Scientist: The target is cytidine deaminase from Efquatrovirus, possibly just one domain.

Target sequence: MKYTKNDLYEGMKLRCVSTIEPHWWNVGKQYEVEKRTDGLFILKDETGYIWNSWLILDFLNGKSHCKMELVEEEKEMKKYAKITKYAGLIDTDKENGLEIGKEYEIVRFSGVSEDCWVYLNDKRPEYFISETQYELVEKEEVPTLKANVDLKSVIQAKLDELTTEAERLFKKRDRLEQQAINLNKKAQKLKEVIETIKEFE

Starting minibinder: MSEEERQRLLRRIVALIIRELSDIAQEADYDLSDEDLEIIRRVFDLLERMIDELEDEETREIFRGQAERVKERIFGRYEQ

The two are predicted to dock like this:
């Protein structure tokens, strides 16, 4: 599998599979991808050295001094029961407000079957649903934004927008200044490496 | 210094140079000058000679690939 820069994210966990430099990486240990204040992804080794996102990709793709593998985190998925029928002989489900075709959030599952309990309403926050009554539906949790349209909220949103834009511009200025400083530091480090190499000649 | 120790040090220096060149390539938001690019070319020339001195063939090929990719990342944005 070939990883690209769009596959990286903050909190991504990598396990060292192999390394020719045991000083920097321990085989079997997990390392976590961090996001620097300027938005770049980095990985820290055992000595505190920082490795950038292109090198992280080389680690994942097996094209570096070490090989890393992605440790997949379990995503928290909201699970819903889409009701397909009522239980049994008495229409108790219907009388209690269960609606065929409607999705209800699953609160928990049985330990011995796929029976579950759903949130039906405030009076029935754990309502039993047999495995034969529903179809499982999984959804990623989606942030819900409440739209509240009043004049104060509109004015405040515009002020927040302008403030955010000003902060973005200041952050860009600071990032450019830091990049200039970092370039000077890189040049000095390369000069030091060249001097170290002379010890081999 | 034993040859084993020399090889270990050489591998470490090569990896460090690759890391620093990758940092330069990734962090630059503005164009490098022609003078900067010439200095970087000389560093790549030296890096390639150091890689050639590594005894392990697999390690040489890995580092050659890394060096080539970083070189493309730095110089490729100045080409069409």

Colleague: All structures and outcomes here are predictions, with rankings that reflect modelled interface quality and have no experimental support.

Scientist: What does p.Arg19Gln do in the binder's first helix?

Colleague: The variant ranks far lower than the start. Arg19 lies against the target's Tyr49, Trp51 and Leu55, and with glutamine no reliable binding arrangement emerges. Arginine's long, flat-tipped side chain probably suits those aromatic rings.

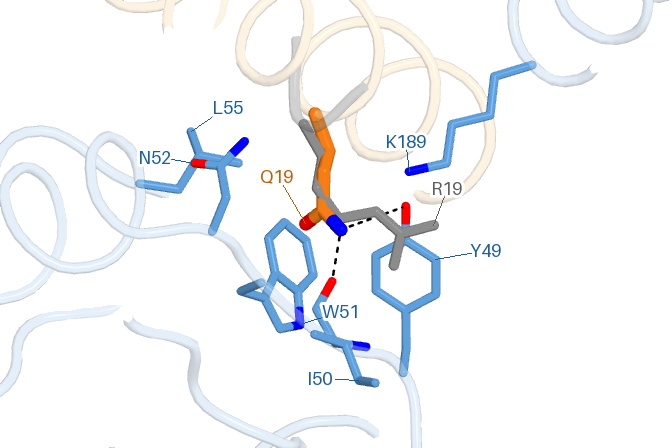
The p.Arg19Gln swap, with the old side chain gray, the new one orange and target residues, including Tyr49, Trp51 and Leu55, blue. Dashes in these pictures mark polar contacts in a single prediction; the text follows the consensus of the predictions, so the two can differ.

Scientist: And next door, p.Ile18Phe?

Colleague: The predicted effect is strongly negative. Ile18 only grazes target Leu55, and the variant cannot be placed with confidence. A bulky ring may not fit, though so slight a contact explains little.

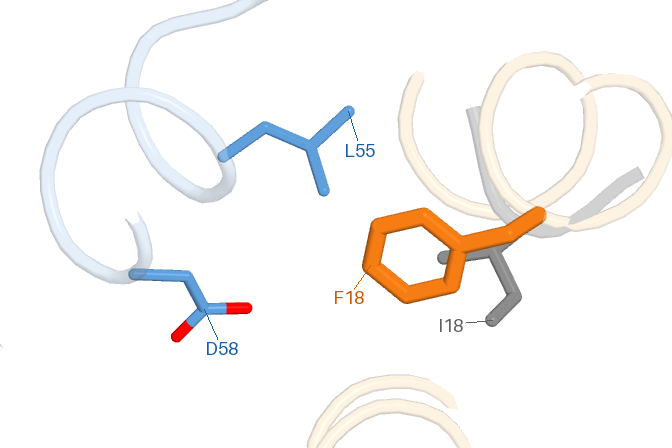
The p.Ile18Phe swap near target Leu55 and Asp58.

Scientist: What about p.Arg69Trp, in the third helix?

Colleague: It ranks far below the start. Arg69 forms a salt bridge with target Asp58 and hydrogen-bonds to the backbone of target Lys63, despite that lysine's like charge. Tryptophan leaves the docking uncertain, plausibly because it adds bulk and removes the charge pairing.

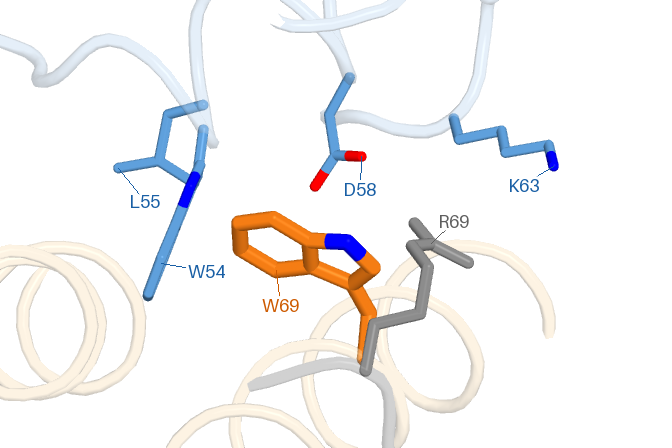
The p.Arg69Trp swap with target Trp54, Asp58 and Lys63.

Scientist: How does p.Ser22Val fare in the first helix?

Colleague: About level, so the start remains the current lead. Ser22 touches target Leu55, and its backbone hydrogen-bonds to target Asn52. With valine the binder docks differently and this position meets target Trp51, perhaps a compensating nonpolar contact.

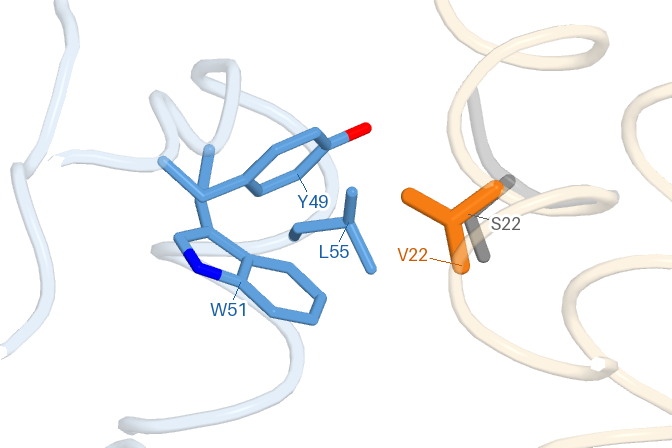
The p.Ser22Val swap with target Tyr49, Trp51 and Leu55.

Scientist: And p.Arg11Ile, earlier in that helix?

Colleague: It ranks higher and becomes the current lead. Isoleucine gives up arginine's salt bridge with target Glu21 but still rests on target Ile20, a natural hydrophobic partner. The binder shifts: its Arg19 gains a hydrogen bond to the backbone of target Ile50, its Thr59 reaches Ile20, and its Gln26 loses a bond to the backbone of target Ser53. The benefit may come partly from this resettling.

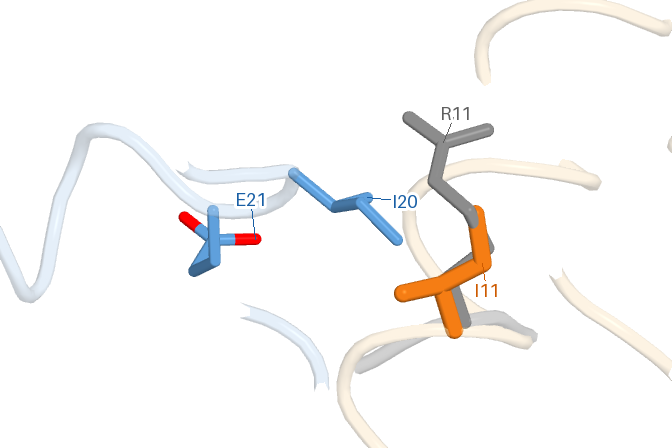
The p.Arg11Ile swap with target Ile20 and Glu21.

Scientist: With Ile11 kept, what does p.Gln26Glu do at that helix's end?

Colleague: The ranking hardly moves, so glutamine stays. Both residues touch the target's Leu40, Asn52 and Trp54 and hydrogen-bond to its Ser53. Glutamate adds a salt bridge to target Lys5 and a hydrogen bond to Asn52, but binder Ala25 slips off Trp54, possibly offsetting them.

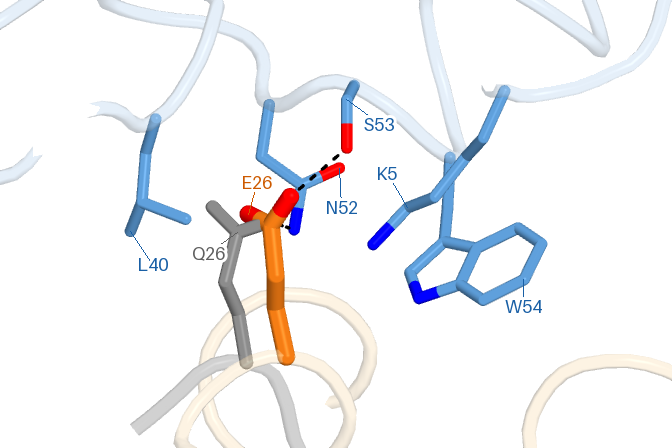
The p.Gln26Glu swap with target Lys5, Leu40, Asn52, Ser53 and Trp54.

Scientist: What happens with p.Gln66Leu in the third helix?

Colleague: It has a large negative predicted effect. Gln66 hydrogen-bonds to the target's Asp58 and Ser64 and leans on its Lys63. Leucine's side chain cannot make those bonds, which may be why no convincing complex appears.

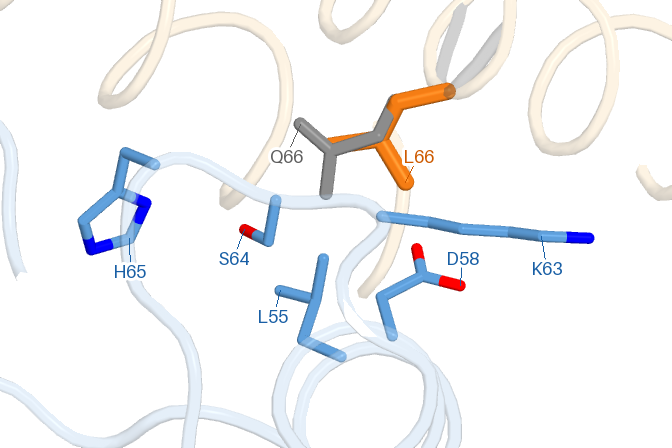
The p.Gln66Leu swap with target Asp58, Lys63 and Ser64.

Scientist: And p.Leu32Glu, in the loop after the first helix?

Colleague: The predicted effect is neutral, and the swap is dropped. The binder moves, but neither residue makes lasting contact with the target.

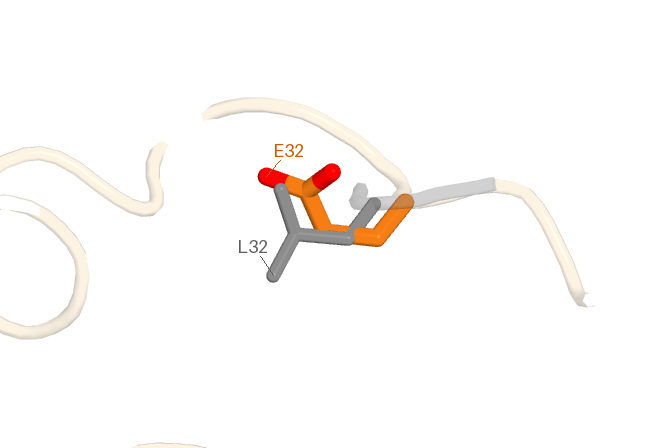
The p.Leu32Glu swap, with no target residue near enough to draw.

Scientist: How about p.Arg73Met, in the third helix?

Colleague: The predicted effect is positive, making this the current lead. Both side chains lie against target Trp54, but flexible, uncharged methionine may suit the ring better here. As the binder shifts, its Ser22 and Gln66 also reach Trp54 while its Ala25 leaves, and its Gln26 hydrogen-bonds to target Asn52. Ser22 loses its backbone bond to Asn52 and its contact with target Leu55.

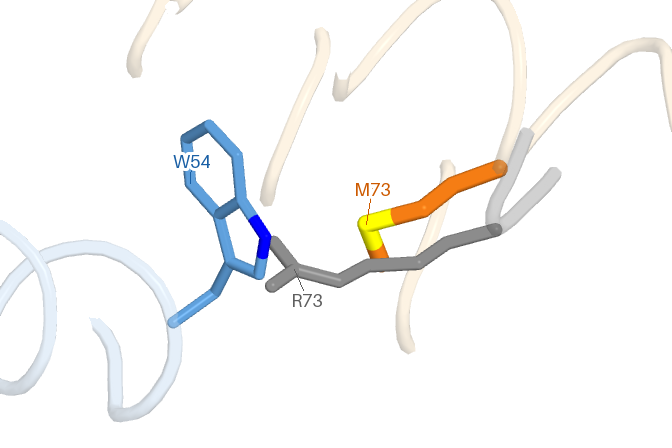
The p.Arg73Met swap beside target Trp54.

Scientist: On top of Ile11 and Met73, what does p.Ser22Glu do?

Colleague: That variant ranks much lower. Serine's side chain now hydrogen-bonds to target Asn52 and touches target Trp54. Glutamate yields no dependable placement, suggesting it is too long or too charged for this spot.

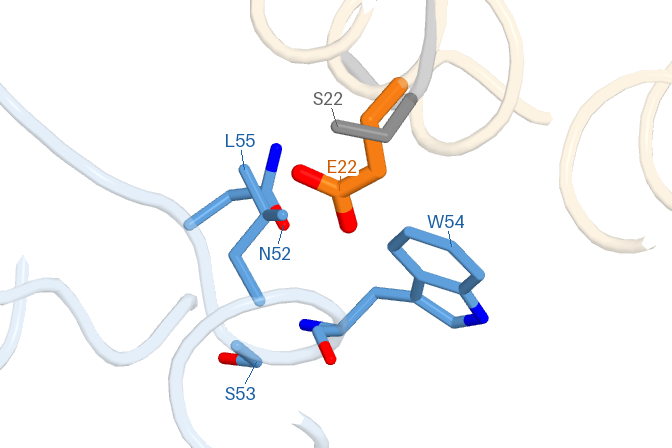
The p.Ser22Glu swap with target Asn52, Trp54 and Leu55.

Scientist: And p.Ile17Met, in the first helix?

Colleague: It roughly ties with the current lead and is not kept. Neither hydrophobic side chain consistently engages the target.

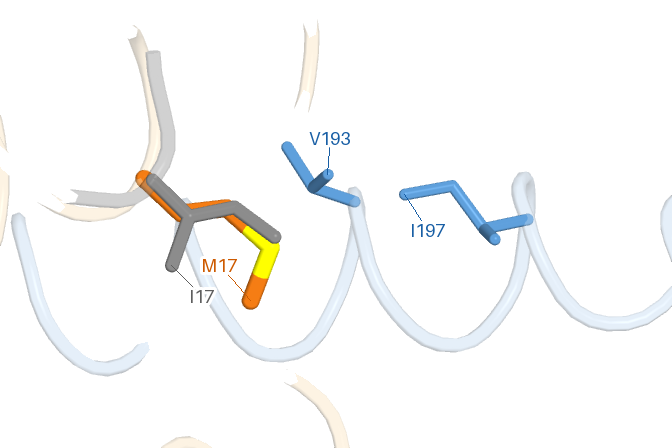
The p.Ile17Met swap with target Val193 and Ile197.

Scientist: What does p.Ser22Val do on the current lead?

Colleague: This time it ranks far lower. Valine still touches target Trp54 but lacks the hydroxyl that bonds to target Asn52. The binder shifts, pulling its Gln26 off Asn52 and its Gln66 off Trp54. Valine was tolerated earlier in a different docking, so its effect seems to depend on how the binder sits.

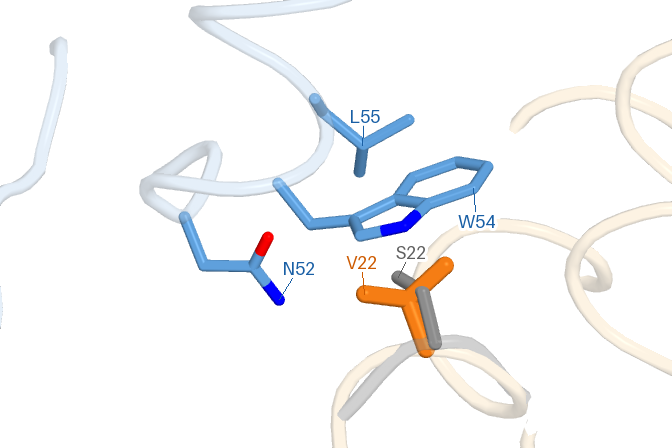
The p.Ser22Val swap with target Asn52, Trp54 and Leu55.

Scientist: What about p.Met50Leu, in the second helix?

Colleague: There is no real change in rank, so methionine stays. Met50 touches target Ile197 in the starting design, but by now neither it nor leucine has a stable target partner.

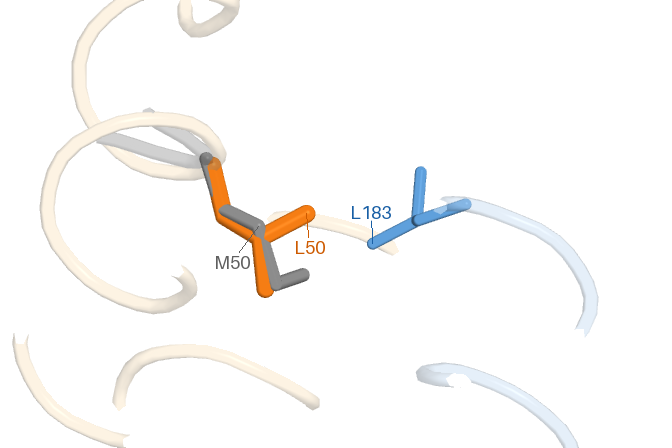
The p.Met50Leu swap with target Leu183.

Scientist: And p.Arg12Met, back in the first helix?

Colleague: It comes out about even and is left behind. Methionine keeps the contact with target Trp24 but loses the salt bridge to target Glu21, suggesting that this charge pair is dispensable.

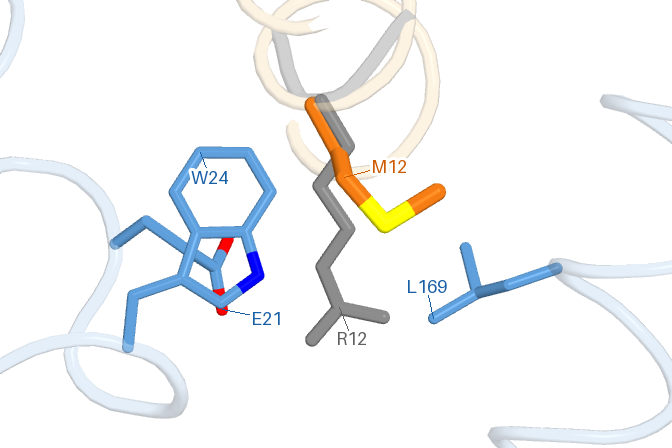
The p.Arg12Met swap with target Glu21 and Trp24.

Scientist: One turn along, how does p.Ala15Lys fare?

Colleague: Its predicted effect is sharply negative. Alanine's methyl group sits against target Trp24, whereas the lysine variant finds no trustworthy fit. Burying a charge there may be costly.

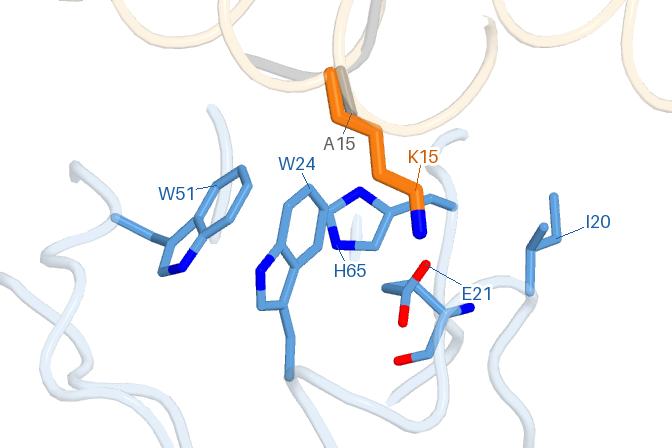
The p.Ala15Lys swap with target Trp24, Trp51 and His65.

Scientist: And p.Ala15Ile?

Colleague: That ranks higher and takes over as the current lead. Where alanine touches only Trp24, isoleucine reaches the target's Trp24, Trp51 and His65. Filling this aromatic patch apparently outweighs two losses as the binder shifts: its Leu16 leaves target Tyr49, and its Gln26 stops hydrogen-bonding to target Asn52. Lysine's problem is therefore probably charge or shape more than size.

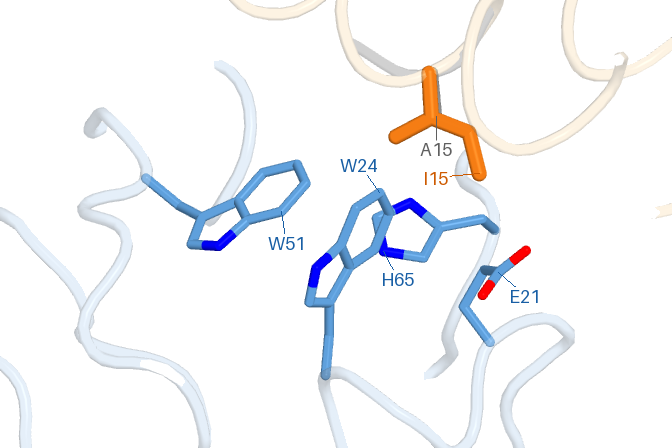
The p.Ala15Ile swap with target Trp24, Trp51 and His65.

Scientist: With Ile15 in place, what does p.Gln26Glu do?

Colleague: Again the predicted effect is neutral, and glutamine stays. Gln26 now touches only target Asn52. Glutamate keeps that contact, touches target Trp54 and hydrogen-bonds to its backbone, while binder Arg12 reaches target His23. The contacts do not explain why these additions bring no gain.

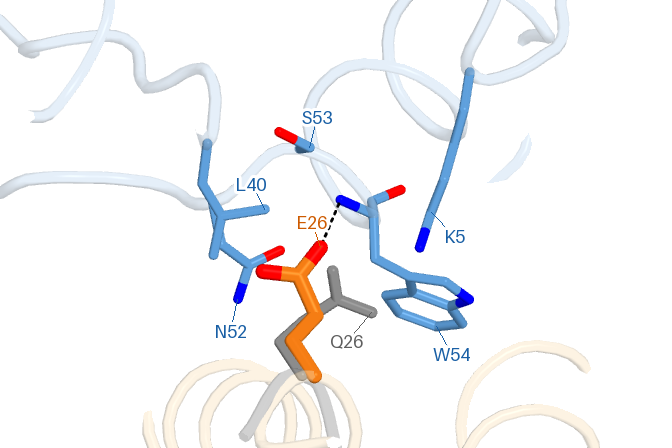
The p.Gln26Glu swap with target Asn52, Ser53 and Trp54.

Scientist: Which design is best overall?

Colleague: The one combining p.Arg11Ile, p.Ala15Ile and p.Arg73Met. It ranks far higher than the start, with a confidently predicted interface.

Its sequence: MSEEERQRLLIRIVILIIRELSDIAQEADYDLSDEDLEIIRRVFDLLERMIDELEDEETREIFRGQAERVKEMIFGRYEQ

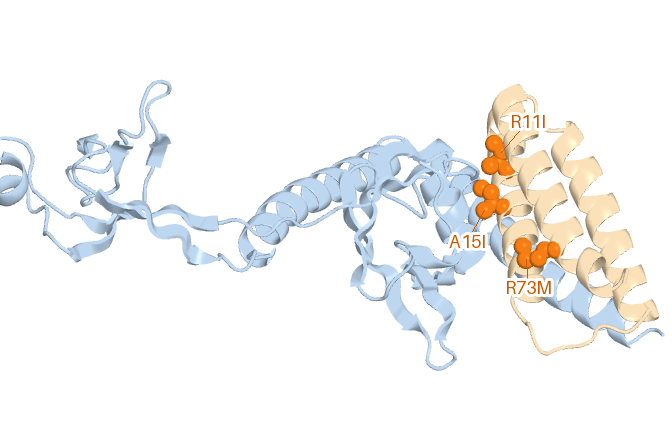
The final complex, with the target pale blue, the binder pale orange and side chains changed from the start as orange spheres.

Scientist: So what does this target want from a binder?

Colleague: The predictions favor nonpolar side chains from the first and third helices on its hydrophobic patches: Ile11 on target Ile20, Ile15 among target Trp24, Trp51 and His65, and Met73 on target Trp54. Binder Leu16 and Val70 add cover on Trp24 and Trp54, respectively.

They also favor keeping four polar binder residues: long Arg19 across target Tyr49, Trp51 and Leu55, small Ser22 bonding to target Asn52, Gln66 bonding to target Asp58 and Ser64, and positive Arg69 pairing with Asp58. The swaps tried at binder positions 12, 17, 26, 32 and 50 matter little.

In the binder, they argue against glutamine at 19, lysine at 15, glutamate at 22, bulky rings at 18 or 69, leucine at 66, and valine at 22 once serine's side chain bonds to the target.